Biochemist: The target is a bacterial NmrA family transcriptional regulator: MTGSLAMDDLLASTGAAFRALTMPAFMDNMLRQVRSIKEQGLFSDILSAGLRQPTVAARDIAAVAARLLLDPTWSGQEEVPVLGPQDPSADGMAAVMTEVLGLPVRYERIPGDALKNQLTARGVSEAMAQGMLDMMVAADNGLNLGVTRAPRHEIDTPTTFRQWCEEALAPAVRSLA

The starting minibinder is: RKPSIRIKKYFSPRGRKVLALVEADSAEEARKLFASADEDTVEIDDVDDEEELRRRVRSFLLS

Backbone model:
Amino acid sequence: MTGSLAMDDLLASTGAAFRALTMPAFMDNMLRQVRSIKEQGLFSDILSAGLRQPTVAARDIAAVAARLLLDPTWSGQEEVPVLGPQDPSADGMAAVMTEVLGLPVRYERIPGDALKNQLTARGVSEAMAQGMLDMMVAADNGLNLGVTRAPRHEIDTPTTFRQWCEEALAPAVRSLA
Amino acid sequence: RKPSIRIKKYFSPRGRKVLALVEADSAEEARKLFASADEDTVEIDDVDDEEELRRRVRSFLLS
Repeated sequence: MTGSLAMDDLLASTGAAFRALTMPAFMDNMLRQVRSIKEQGLFSDILSAGLRQPTVAARDIAAVAARLLLDPTWSGQEEVPVLGPQDPSADGMAAVMTEVLGLPVRYERIPGDALKNQLTARGVSEAMAQGMLDMMVAADNGLNLGVTRAPRHEIDTPTTFRQWCEEALAPAVRSLA
Repeated sequence: RKPSIRIKKYFSPRGRKVLALVEADSAEEARKLFASADEDTVEIDDVDDEEELRRRVRSFLLS
């Protein structure tokens, strides 16, 4: 039963114009693990290592949102999936990081409680940490596998995980030195 | 009068992360839409520069 008054349902009941951008896990979340990546060659999540799922760069979401905010013509209420261009697995992402960083990087699956503890230890609120865990559990259960990309999303969210690693992850790893 | 715009991030019941962009007729109406809102809400007004909007939204998404 999903009988809670989800924010989607509350907003819909008002009749206000809105756009709900729905998104998978951000590539940028990986920056919370940059020290482990550099020092141990390791990053962690709860997902099955071979599960292919979408991921998206925050800058691409921000670009979509900014264009909507500047568009004076939208009305009504619409859900806008924002998925990024690829469905990498965690093992696939480790391979890309290895190539881009020039050091071996592996993925380690961890229990959900360990993930939540890592998030709250880094200052993520309890509510947000629980939401992230719930999102990852749902993704591991196949939530994102059936979502089809509309052609305009591929144009609007072009940042690949490799590009993101080159432009964000690698500089972050280097600045730790 | 210019519409009041608020953005809010939250997780839907099925676990999808959502960024809601809400346009309301007034600031008062916009506040009512988020009356039980937590700290994950920001009001965006008076910004018509795309680069600045991208920067503000990205900062909000990552906060």

Structural biologist: All structures and binding effects here are computed predictions, not measurements.

Biochemist: Suppose I change the binder's Arg58 to Glu. What happens to binding?

Structural biologist: Predicted binding stays put, so the parent sequence stands. A salt bridge with the target's Asp28 gives way to neighboring like charges, while contact with its Arg59 remains. The bridge apparently contributes little.

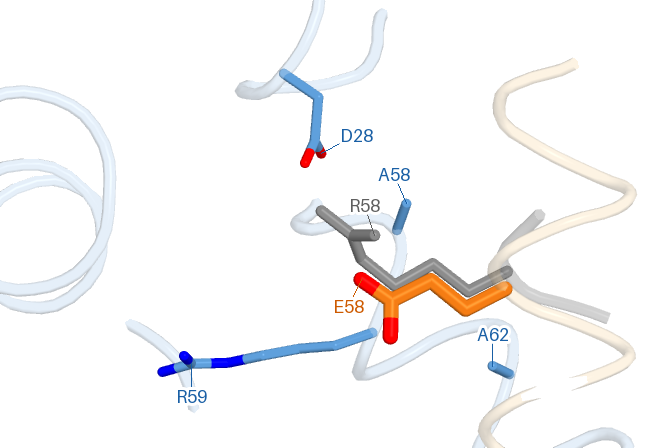
Arg58 to Glu near the target's Asp28 and Arg59, with the old side chain gray, the new one orange and target residues blue. In every panel, a dashed line is a polar contact in that particular model; a bond that most other predictions lack is treated as absent in the text.

Biochemist: Does predicted binding get worse or better with Val18 to Arg plus Glu50 to Lys?

Structural biologist: Worse, most likely. Arg18 trades contact with the target's Ala20 for Thr22 and salt bridges to Asp8 and Glu79. However, position 50 loses its bridge to the target's Arg67, and the binder's Phe11 leaves target Met128, Gly131 and Met132. The new bridges seem insufficient compensation.

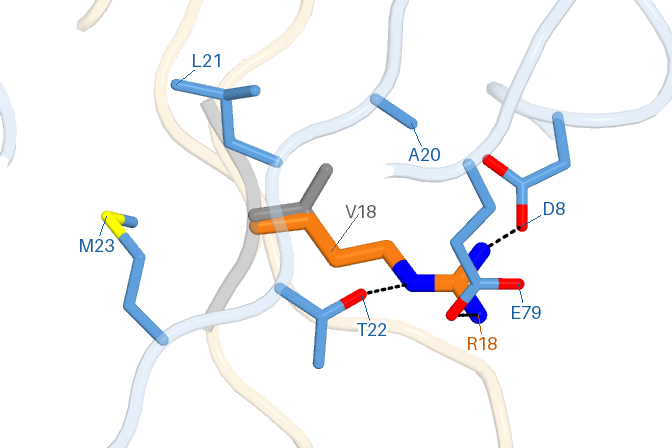
Val18 to Arg, with the target's Asp8, Ala20, Thr22 and Glu79.

Biochemist: Are Arg14 to Glu and Ala20 to Asn likely to hurt the interaction?

Structural biologist: No, it is predicted to stay the same, and neither is kept. Loop position 14 exchanges faint contacts with the target's Ala138 and Leu143 for Thr2. Asn20, like the alanine, only grazes the target, and the binder's Lys8 loses target Met7.

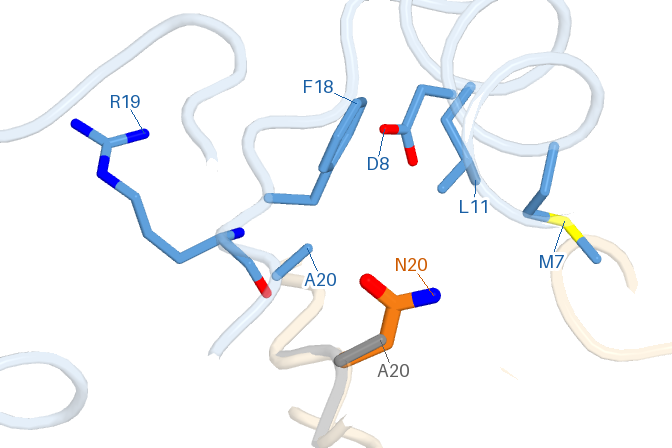
Ala20 to Asn, with the target's Met7, Asp8, Phe18 and Arg19.

Biochemist: Would Pro13 to Phe with Leu19 to Lys count as affinity-maturing?

Structural biologist: No, predicted affinity erodes. Phe13 finds no steady partner. Lys19 keeps the backbone hydrogen bond to the target's Leu21, but its side chain shifts from that residue to Met23, and the binder's Phe11 and Arg16 lose contacts. A charge may suit this hydrophobic patch poorly, though either substitution could be responsible.

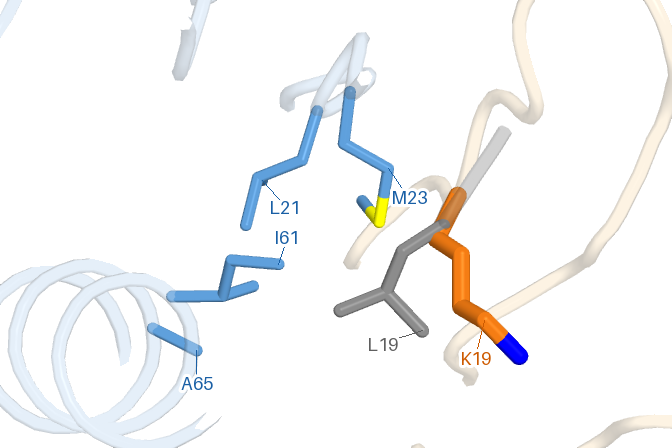
Leu19 to Lys, with the target's Leu21 and Met23.

Biochemist: What happens if I introduce Arg6 to Leu and Arg14 to Glu?

Structural biologist: Predicted binding increases, and this mutant becomes the parent sequence. The contacts don't explain it: position 6 has no stable partner either way, and position 14 still just brushes the target's Ala138 and Leu143.

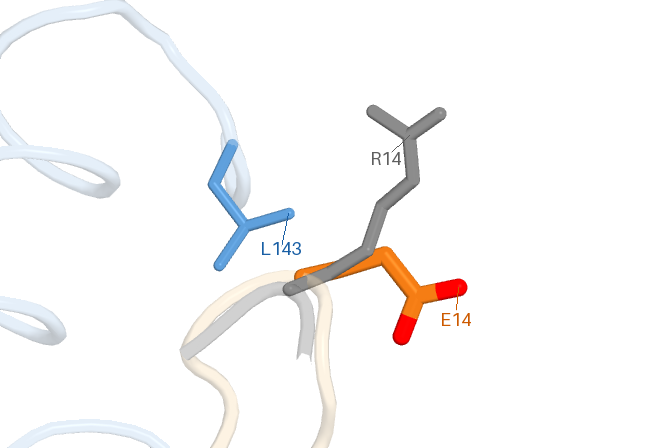
Arg14 to Glu beside the target's Leu143.

Biochemist: Is modeled binding better or worse with Phe11 to Val and Leu53 to Ile?

Structural biologist: Most likely neither, so we keep the parent sequence. Phe11 lies against the target's Met128, Gly131, Met132 and Met135, whereas valine scarcely reaches Met135. Ile53 holds target Ala66 and Leu70 but loses Leu69. Those losses appear surprisingly tolerable.

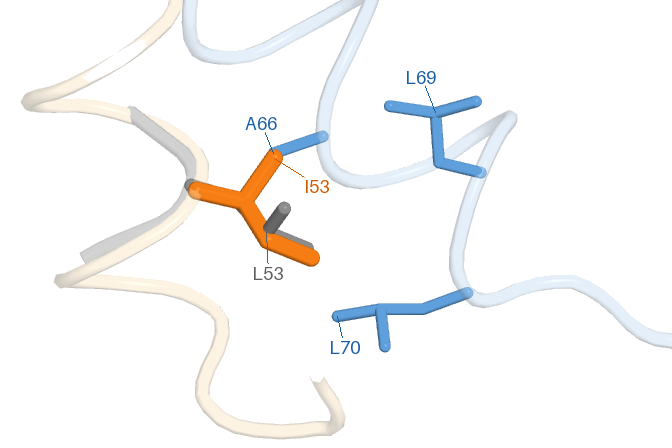
Leu53 to Ile, with the target's Ala66, Leu69 and Leu70.

Biochemist: Is Lys2 to Tyr likely to hurt?

Structural biologist: No, the interaction isn't expected to change, and the substitution is dropped. Neither side chain engages the target steadily from this terminal loop.

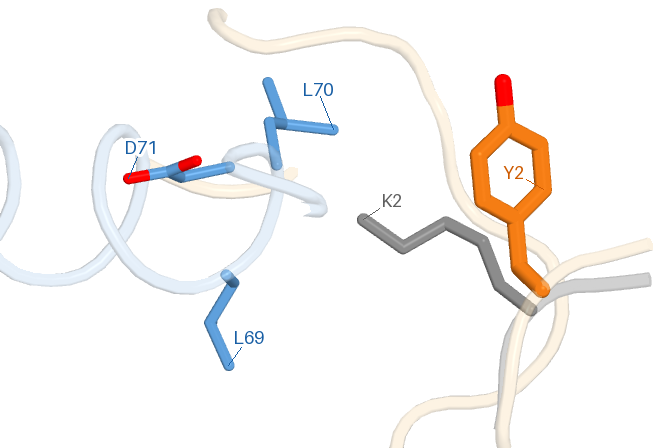
Lys2 to Tyr, with the target's Leu69, Leu70 and Asp71.

Biochemist: Would Ala20 to Asn together with Phe34 to Arg mature affinity?

Structural biologist: Yes, in the prediction, and both join the parent sequence. Asn20 now rests against the target's Leu11, while position 34, in the first helix, gives up Met7 and Leu11. The binder shifts: its Leu6, Tyr10 and Glu14 reach target Leu69, Phe26 and Met136, respectively, as its Ile5 leaves Leu69 and its Lys8 and Tyr10 leave Met7. Asn20 brought no gain in its earlier pairing, so the benefit may depend on this repositioning.

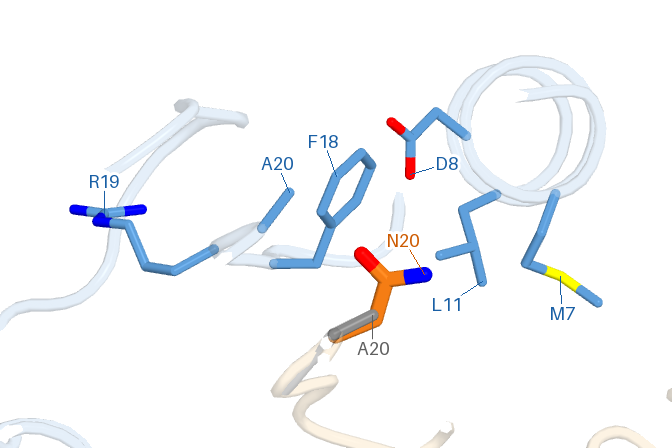
Ala20 to Asn, with the target's Met7, Leu11 and Phe18.

Biochemist: Next I change Ser36 to Lys. How does binding respond?

Structural biologist: It is expected to stay put, so the parent sequence stands. The longer side chain lies against the target's Leu10, which serine only skims, but that seems to add little.

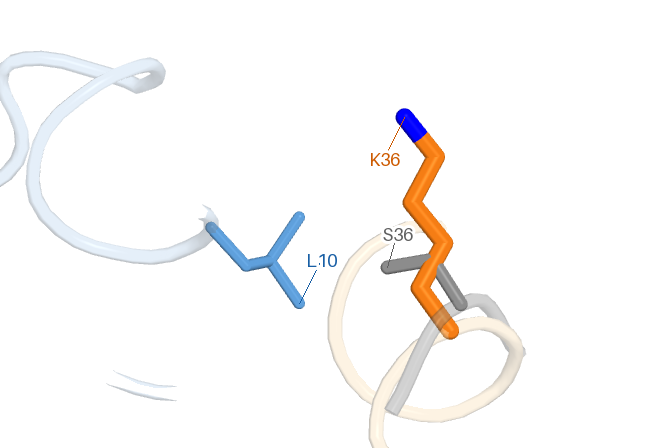
Ser36 to Lys beside the target's Leu10.

Biochemist: Is the mutant with Leu6 to Met and Arg54 to Gln predicted to bind worse or better?

Structural biologist: Most likely neither, and it isn't kept. Gln54 removes a like charge near the target's Arg67 and contacts Ala62 as well as Ala63, but Met6 loosens the hold on target Leu69. These effects may cancel, or each may be small.

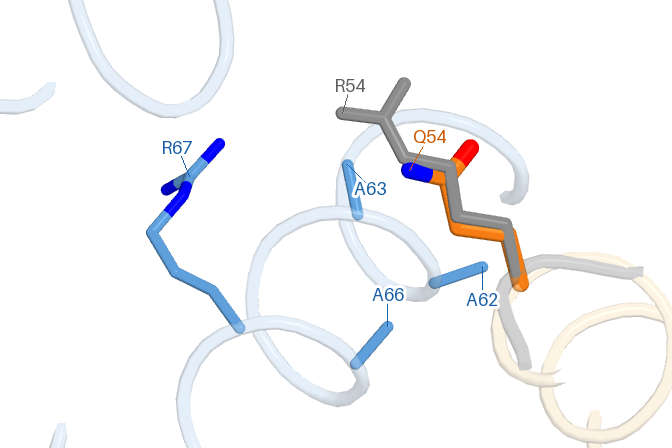
Arg54 to Gln, with the target's Ala62, Ala63 and Arg67.

Biochemist: Could Glu39 to Ile with Leu62 to Ile hurt the interaction?

Structural biologist: Yes, it is predicted to. Position 39 loses only a glancing contact with the target's Met7. Leu62, ending the second helix, fits against target Phe26, Asp28 and Ala58, whereas isoleucine only grazes Ala58. Branching nearer the backbone may spoil that fit.

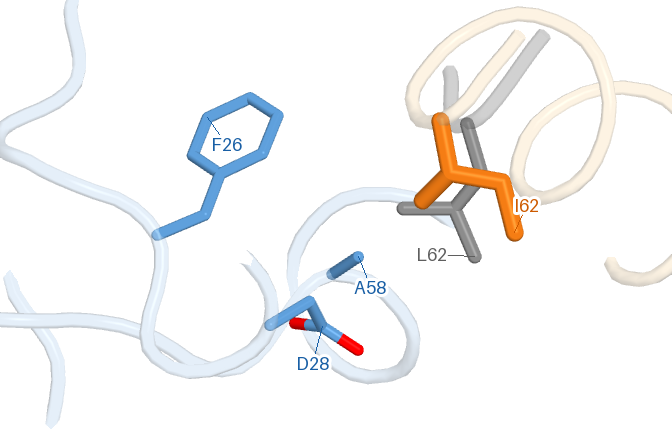
Leu62 to Ile, with the target's Phe26, Asp28 and Ala58.

Biochemist: Would Glu39 to Thr alone be affinity-maturing?

Structural biologist: No, predicted affinity stays flat, and we keep glutamate. Threonine also loses the faint contact with the target's Met7, which points toward Ile62 as the previous mutant's problem without proving it.

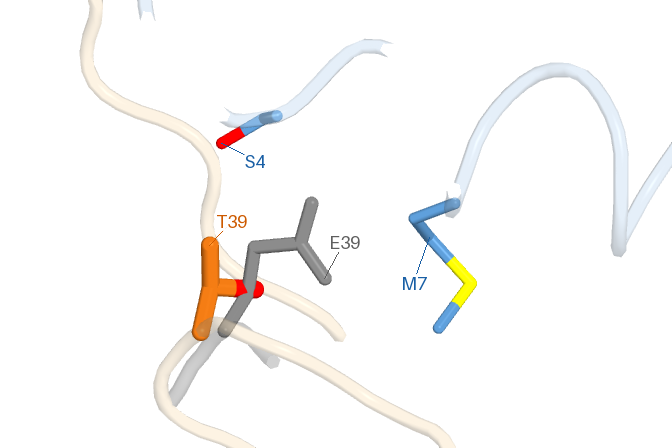
Glu39 to Thr, with the target's Ser4 and Met7.

Biochemist: What does Ala37 to Val do to binding?

Structural biologist: Computed binding increases, and Val37 enters the parent sequence. From this loop, alanine hardly reaches the target's Met7, while valine nestles against it. The extra methyl groups probably bury more of that hydrophobic side chain.

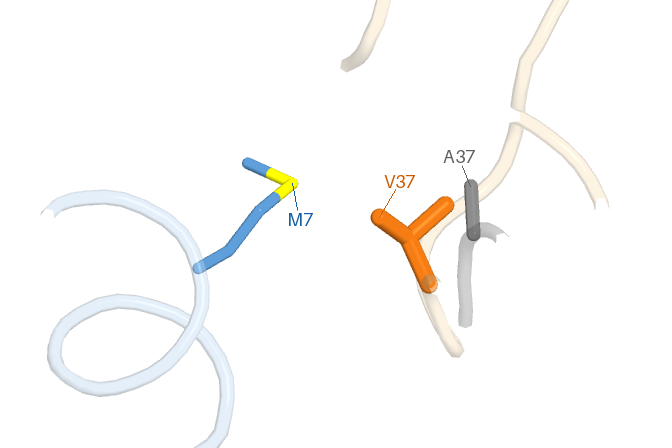
Ala37 to Val beside the target's Met7.

Biochemist: Do Val22 to Ile and Glu23 to Pro make predicted binding worse or better?

Structural biologist: Worse, most likely. Ile22 keeps the target's Leu11 but loses Phe18. Pro23 contacts target Trp74, but the backbone hydrogen bond to Ala17 disappears. Proline has no amide hydrogen to donate, so it may fray the pairing between binder and target strands, although Ile22 could contribute too.

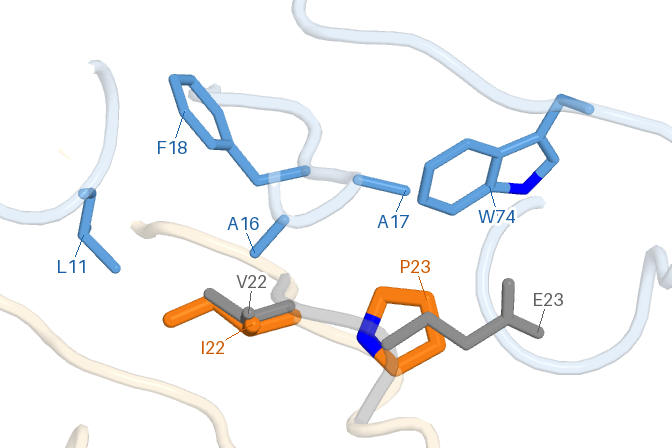
Val22 to Ile and Glu23 to Pro, with the target's Leu11, Ala17, Phe18 and Trp74.

Biochemist: Is Arg58 to Glu likely to hurt the current parent sequence?

Structural biologist: No, the modeled interaction stays about the same, and arginine remains. Glutamate again sacrifices the bridge to the target's Asp28, now touching Ala58 as well as Arg59. That bridge looks dispensable in both backgrounds.

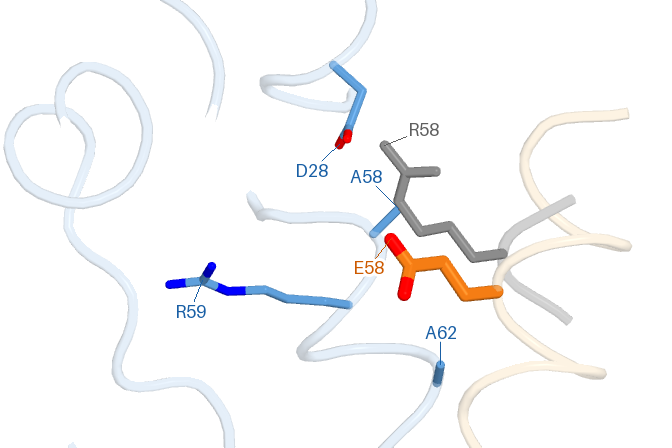
Arg58 to Glu, with the target's Asp28, Ala58 and Arg59.

Biochemist: Would Lys8 to Arg with Lys17 to Pro mature affinity?

Structural biologist: No, predicted affinity falls sharply. Arg8, unlike the lysine, reaches the target's Met7 and forms a salt bridge with Asp8. Pro17 retains the backbone hydrogen bond to target Met23 but swaps Phe26 for Met135. The binder's Leu6, Leu19 and Asn20 lose contacts, though its Tyr10 gains some. Proline may distort the paired strand, but the two substitutions aren't separated.

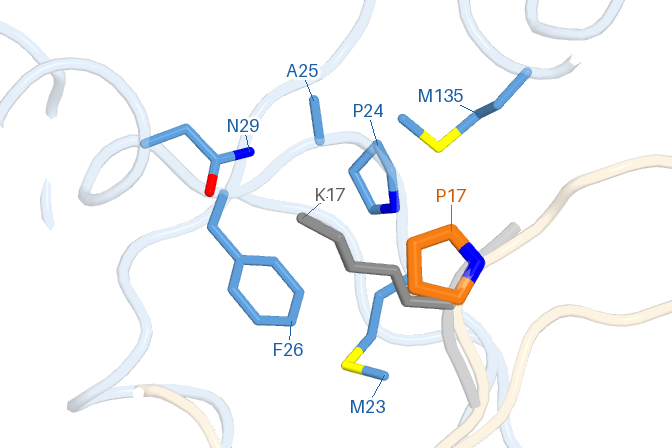
Lys17 to Pro, with the target's Met23, Phe26 and Met135.

Biochemist: Which design is best overall?

Structural biologist: The one combining Arg6 to Leu, Arg14 to Glu, Ala20 to Asn, Phe34 to Arg and Ala37 to Val. It is predicted to bind far better than the start, with a confidently modeled interface: RKPSILIKKYFSPEGRKVLNLVEADSAEEARKLRASVDEDTVEIDDVDDEEELRRRVRSFLLS

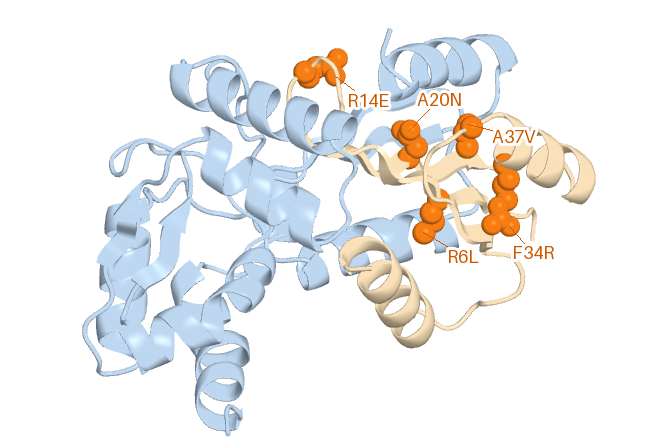
The final complex, with the target pale blue, the binder pale orange and side chains that differ from the start as orange spheres.

Biochemist: What does this target want from a binder?

Structural biologist: The predictions favor a strand whose residues 17, 19, 21 and 23 form backbone hydrogen bonds with the target's Met23, Leu21, Arg19 and Ala17, respectively. Hydrophobic side chains at binder positions 18, 19, 21 and 22 accompany that pairing. Alongside it, the binder's Leu53, Val57, Leu61 and Leu62 cover the target's Phe26 and its helix from Ala58 to Leu70. Valine at binder position 37, against target Met7, is the one gain traced to a single substitution.

The models are more tolerant at binder positions 2, 11, 36 and 58, and new salt bridges guarantee nothing. They argue against proline at 17 or 23, positive charge at 18 or 19, and isoleucine at 62, although each of those comes paired with another substitution.